# Shaping a minibinder against an HK97 gp10 family phage protein

The starting design is a 93-residue minibinder that rests its first helix and first strand against the loops and strands of an HK97 gp10 family phage protein from Eubacteriales.

Target sequence, possibly a single domain: MSDDLADFLRGKKQLLQKGLEEKRNDIKELCPSGIKSFFQCLEDWLSDLIEEQMISTSYEVVTVNKQKSGAYKTKRFKLKTGEDEIEFIPNGRTIVGATGKIEMKTKKGNIFFIRDRDGIWKQVISRTPFNVETLTKPYFRGLLKSVLS

Starting design: SIERKILDKLIEIFLFPVEDEKIIKEVLKLVKEKYGDDYYKRLKNLLKAYLNGKDVSDFVKLSISENGRVIIEIGTDKDGNNYDLKFSADASQ

Backbone model:
Amino acid sequence: MSDDLADFLRGKKQLLQKGLEEKRNDIKELCPSGIKSFFQCLEDWLSDLIEEQMISTSYEVVTVNKQKSGAYKTKRFKLKTGEDEIEFIPNGRTIVGATGKIEMKTKKGNIFFIRDRDGIWKQVISRTPFNVETLTKPYFRGLLKSVLS
Amino acid sequence: SIERKILDKLIEIFLFPVEDEKIIKEVLKLVKEKYGDDYYKRLKNLLKAYLNGKDVSDFVKLSISENGRVIIEIGTDKDGNNYDLKFSADASQ
């Protein structure tokens, strides 16, 4: 390599640009803000499977009974595939982020999503210590595969 | 760390939620030890109101930074009660 410095700097620049492009693409796959947007985002992320009729979706208005705050109405989102059914129930009252918490009820247990202050949805991985993972299209599709297996 | 212990207990109380009197007493003790009587009194007042059904969603905020640091900020409620509390901890592990 007769010009090692120039090649090194070009390679470093290319890696940086590639990393920025990959980060930008990951951001595009994030779920936008809001509980109404959350379910639309899931439908968008699953649109190929819905169009091929491998998954069906539906909405149901339900009353959530909170012992200390009384009852309120919210919209339940359901995914059905074969004999499996997964329900997403918004908890319209979380103390954190003022934005919401969604419980995903599966045959393997309950999974919680929270929306942070910046409007980004995350899965709660553990409670003690508290730990989360950012919800993206590939992450959610992997999660869905795991709970259906 | 004491900051992580406080934060984890507040997450249990507010997010899941857990109304265990033992957890509440423990977090209040830790807050008094770490941040002093003023923080303790403000948090105690908030938790008392919250356990009696106060909606805190408009003034209790959770932030999670890109490096995994978790922050809970508690501001002023609709009635003008200013709690002005901030709790944070580095990412676990």

On binder helix 1, I11 and L15 lie against target F130, while E12 and F16 meet target R127. Binder strand 1 runs past target V96 and G97, and binder E19 and E73 form salt bridges with target K68 and R117, respectively.

All structures and binding effects here are computed, not measured.

## Round 1: K61->W

Problem: What does tryptophan do in place of this strand 1 lysine?

Solution: It is predicted to be helpful and is kept. K61 only grazes target V96 and G97, whereas W61 lies against target V96 and R117. An aromatic ring probably suits the arginine better than another positive charge, outweighing lost contacts with target R93 and I95.

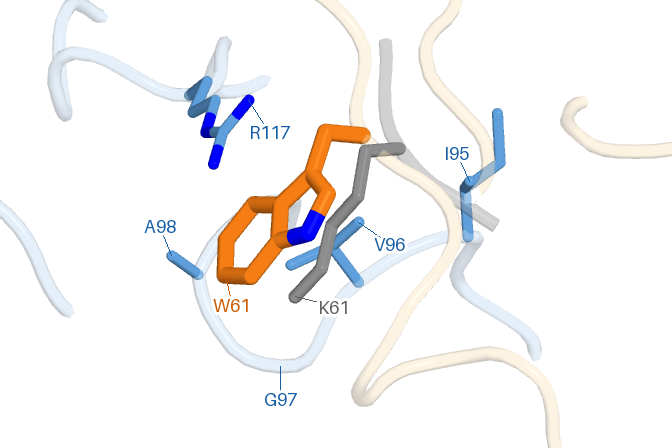
K61->W near target V96, G97 and R117, with the old side chain gray, the new one orange and target residues blue. These views use one predicted model apiece and draw its polar contacts as dashes; some don't hold up in repeat predictions, and the text doesn't count them.

## Round 2: F16->R/E19->R/S57->R

Problem: How does the binder fare with three new arginines?

Solution: It underperforms badly in silico, with no reliable placement, and is dropped. Previously, F16 touches target V124 and R127, while E19 and S57 make only glancing contact. Added positive charge may clash with this basic surface.

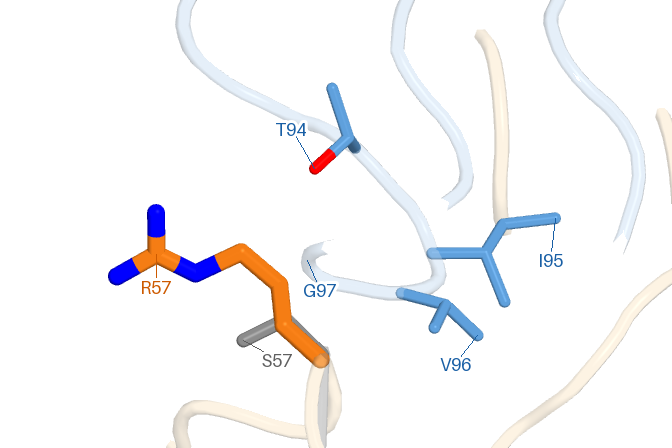
S57->R, overlaid on the earlier pose, near target T94, I95 and V96.

## Round 3: L15->M/F16->Q/E73->D

Problem: What follows from changing two helix 1 residues and shortening a strand 2 acid?

Solution: The predicted effect is strongly negative, and the changes are discarded. No dependable pose emerges. They may disturb L15's packing against target I114 and F130, F16's against target V124 and R127, or E73's bridge to target R117.

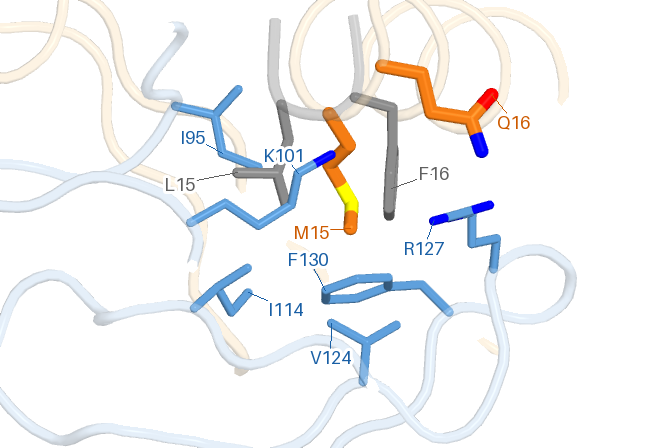
L15->M/F16->Q near target I114, V124, R127 and F130.

## Round 4: R4->F/I64->G

Problem: What about phenylalanine in helix 1 and glycine in strand 1?

Solution: The pair is predicted to be very harmful and is rejected. Beforehand, R4 hydrogen-bonds to the backbone of target F130, and I64 touches target K122 and V132. Glycine may remove packing and loosen the strand, but the new pose is too uncertain to tell.

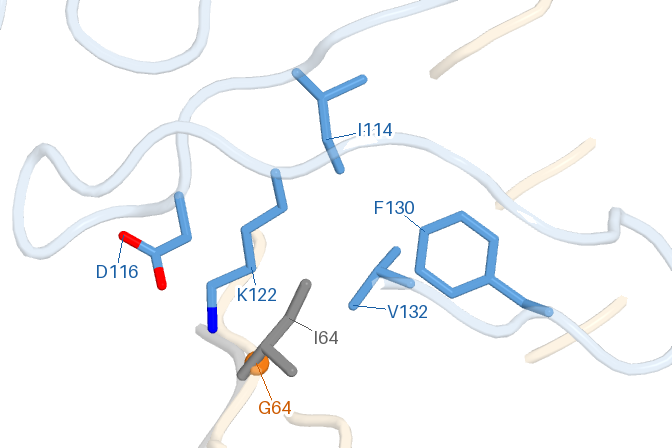
I64->G, overlaid on the earlier pose, near target K122 and V132.

## Round 5: F14->L/P17->E

Problem: How do a smaller helix 1 side chain and a loop glutamate affect binding?

Solution: The variant is predicted to bind more tightly and becomes the best design so far. L14, like F14, just brushes target I95. Where P17 hardly reaches target R93, E17 forms a salt bridge with target K66, lies against target G92 and R93, and hydrogen-bonds to the latter's backbone. This points to the glutamate, though neither change is tested alone.

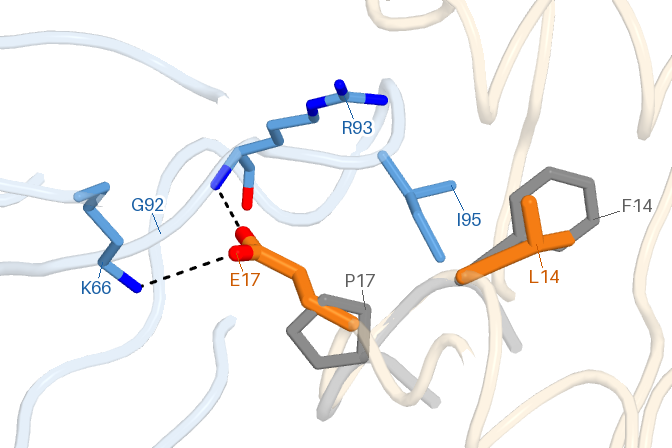
F14->L/P17->E near target K66, G92, R93 and I95.

## Round 6: E17->Y/L62->V

Problem: What happens with tyrosine in that loop and valine in strand 1?

Solution: Predicted binding is far weaker, so both are dropped. The binder cannot be placed with confidence. Tyrosine lacks the charge that pairs E17 with target K66, and valine might disturb L62's backbone hydrogen bond with target R117.

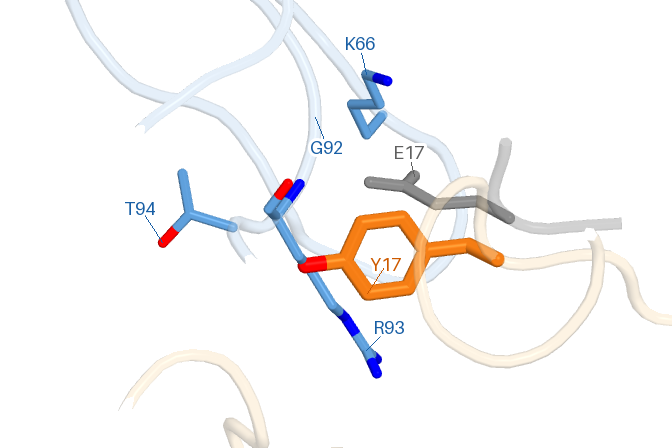
E17->Y, overlaid on the earlier pose, near target K66 and R93.

## Round 7: E12->Y/F16->Y/S57->R

Problem: What do two helix 1 tyrosines and a loop arginine bring?

Solution: Their predicted effect is strongly negative, and none is kept. Y12 still touches target R127 but loses E12's salt bridge. Y16 keeps F16's contacts with target F112 and R127, losing K101 and V124. Binder position 57 moves its backbone hydrogen bond from target V96 to R93. New salt bridges elsewhere apparently cannot compensate.

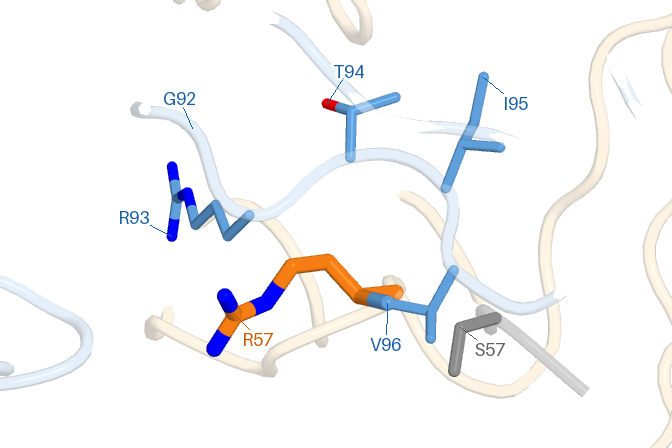
S57->R near target R93, T94 and V96.

## Round 8: D8->I/Y50->H/D58->G

Problem: What comes of replacing two aspartates and a helix 3 tyrosine?

Solution: The variant underperforms in silico and is set aside. I8 loses D8's contact with target P129 and its hydrogen bond to target F130, which binder R4 and L15 also release. Binder position 50 moves from target R93 to I95, and G58 makes no lasting contact. Despite new backbone bonds, helix 1's looser grip may explain the decline.

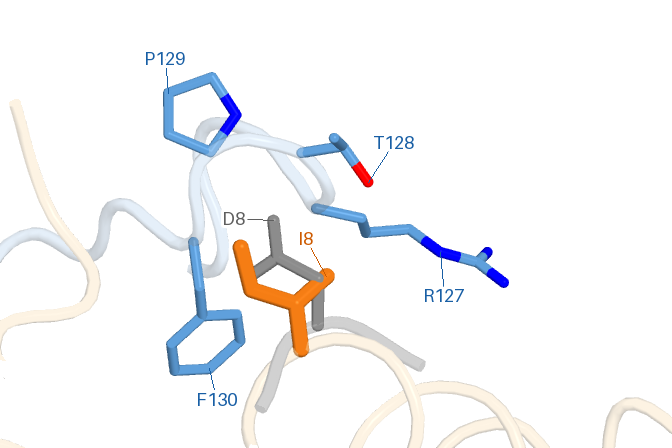
D8->I near target P129 and F130.

## Round 9: F16->D/I64->A/E73->R

Problem: How do a new acid, a shorter side chain and a charge reversal combine?

Solution: They are predicted to be very harmful and are discarded. The pose shifts. D16 gains a salt bridge with target R127 but gives up F16's packing against target K101, F112 and V124. A64 still reaches target V132, while R73 turns the salt bridge with target R117 into a likely repulsion.

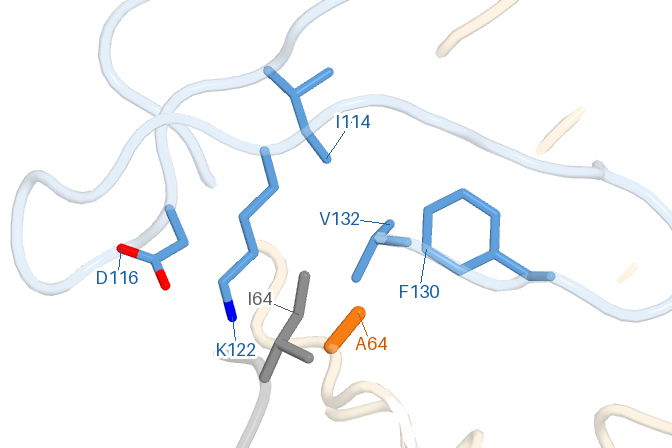
I64->A near target K122, F130 and V132.

## Round 10: K22->D/K32->R/W61->K

Problem: What if lysine returns to strand 1 alongside two helix 2 changes?

Solution: The variant is predicted to bind more weakly and is not kept. Neither helix 2 position holds the target, before or after. K61 replaces W61's packing against target V96, G97 and R117 with a like charge near that arginine, the probable cause given round 1.

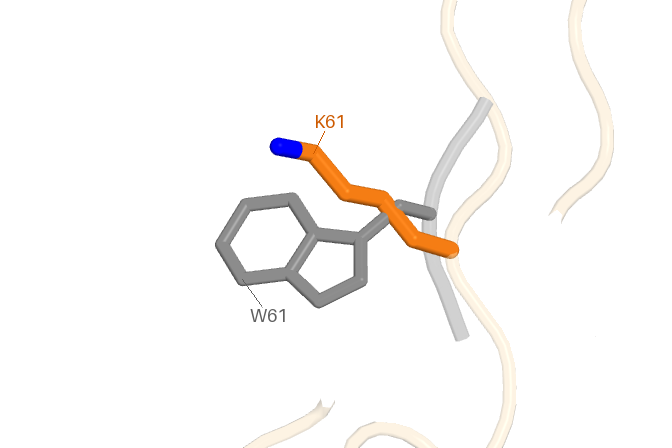
W61->K, with the old binder overlaid on the new pose and no target residue near enough to draw.

## Round 11: I11->V/E19->S

Problem: What does trimming a helix 1 residue and a loop acid do?

Solution: The predicted effect is about neutral, and the best design so far stands. V11 preserves I11's contact with target F130. Salt bridges from binder E19 to target K68 and binder E17 to target K66 disappear, suggesting neither is essential.

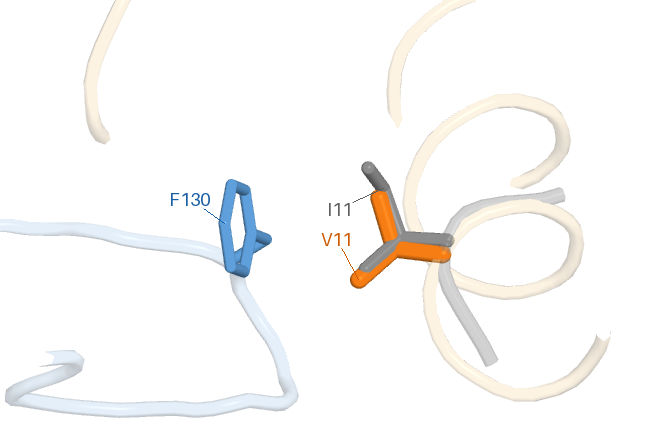
I11->V beside target F130.

## Round 12: V18->D

Problem: Does another acid in this loop matter?

Solution: It is predicted to be harmless but no advance, so V18 stays. Valine only skims target R127, and aspartate finds no steady partner, so this position seems peripheral.

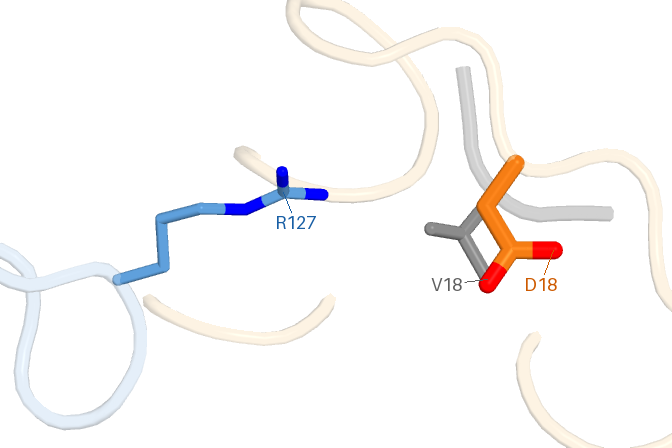
V18->D near target R127.

## Round 13: E19->D/V60->S/I64->V

Problem: How do three smaller side chains fare in the loop and strand 1?

Solution: They outperform the best design so far in silico and are carried forward. D19 keeps the bridge to target K68. S60 still touches target I95 and adds a hydrogen bond to its backbone. V64 retains target V132 and bonds through its own backbone to target K122. Binder L14 and L15 also settle against target I95 and V96. A closer fit to that loop may explain the shared gain.

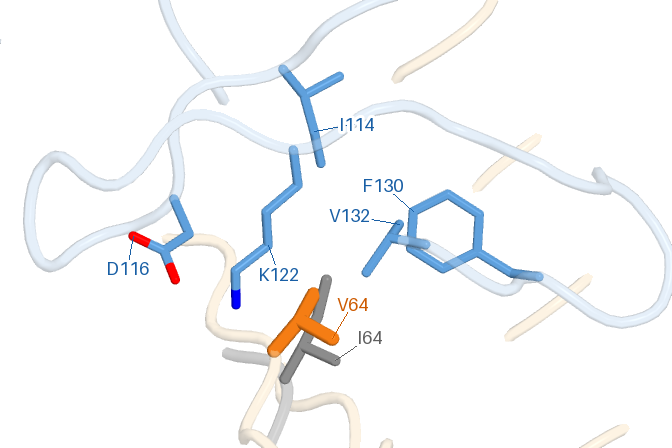
I64->V near target K122 and V132.

## Round 14: W61->S

Problem: What does serine do in the tryptophan's place?

Solution: The predicted effect is negative, so W61 remains. S61 still touches target R117, but binder L14 loses its backbone bond with target I95, and binder L15 leaves target V96. The large ring may help seat the wider interface.

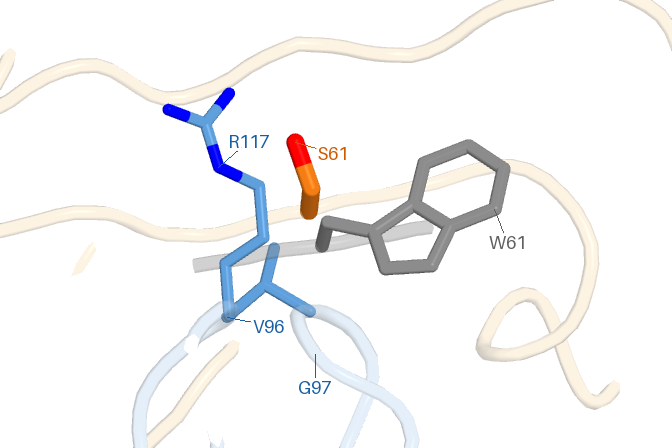
W61->S near target V96, G97 and R117.

## Round 15: L14->Q/S63->F

Problem: What about a polar residue in helix 1 and an aromatic one in strand 1?

Solution: The variant is predicted to bind far more weakly and is rejected. It has no trustworthy pose. Glutamine may spoil L14's fit against target I95, or phenylalanine may crowd the spot where S63 grazes target R117.

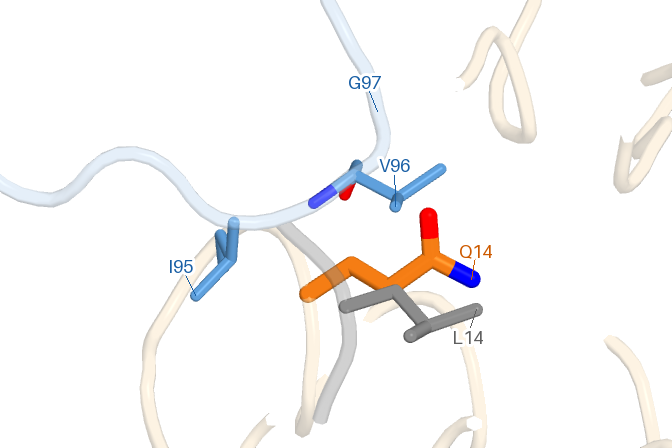
L14->Q near target I95, V96 and G97.

## The resulting design

The overall best comes from round 13 and carries F14->L/P17->E/E19->D/V60->S/K61->W/I64->V. It far outperforms the start in silico, with a confidently predicted interface.

Final sequence: SIERKILDKLIEILLFEVDDEKIIKEVLKLVKEKYGDDYYKRLKNLLKAYLNGKDVSDFSWLSVSENGRVIIEIGTDKDGNNYDLKFSADASQ

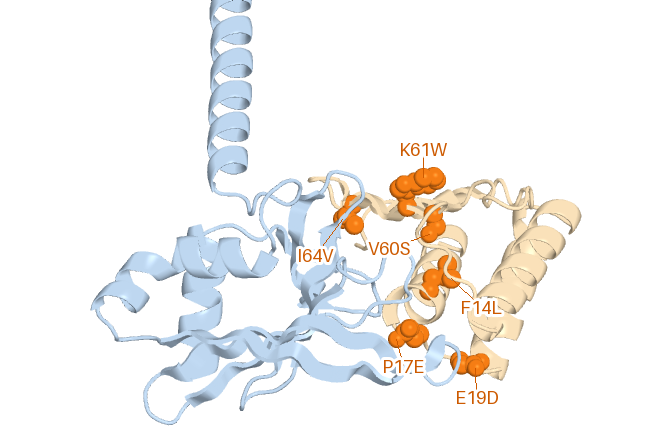
The final complex, with the target pale blue, the binder pale orange and side chains that differ from the start as orange spheres.

## What this target wants

The predictions favor a hydrophobic face on binder helix 1: I11 and L15 against target F130, L14 against target I95, and F16 against target F112, V124 and R127. On strand 1, they favor tryptophan at 61 beside target R117, the preference best supported by single changes. Serine at binder position 60 and valine at 64 also fit, though the evidence comes from combined changes.

Around this core, the favored designs pair binder acids E12, E17, D19 and E73 with target R127, K66, K68 and R117, respectively, although the two lysine bridges appear dispensable. Binder R4 and D8 hydrogen-bond to the backbone of target F130.

The predictions argue against positive charge near target R117 and, less directly, against polar replacements at binder positions 14 and 16 or shrinking position 64 below valine.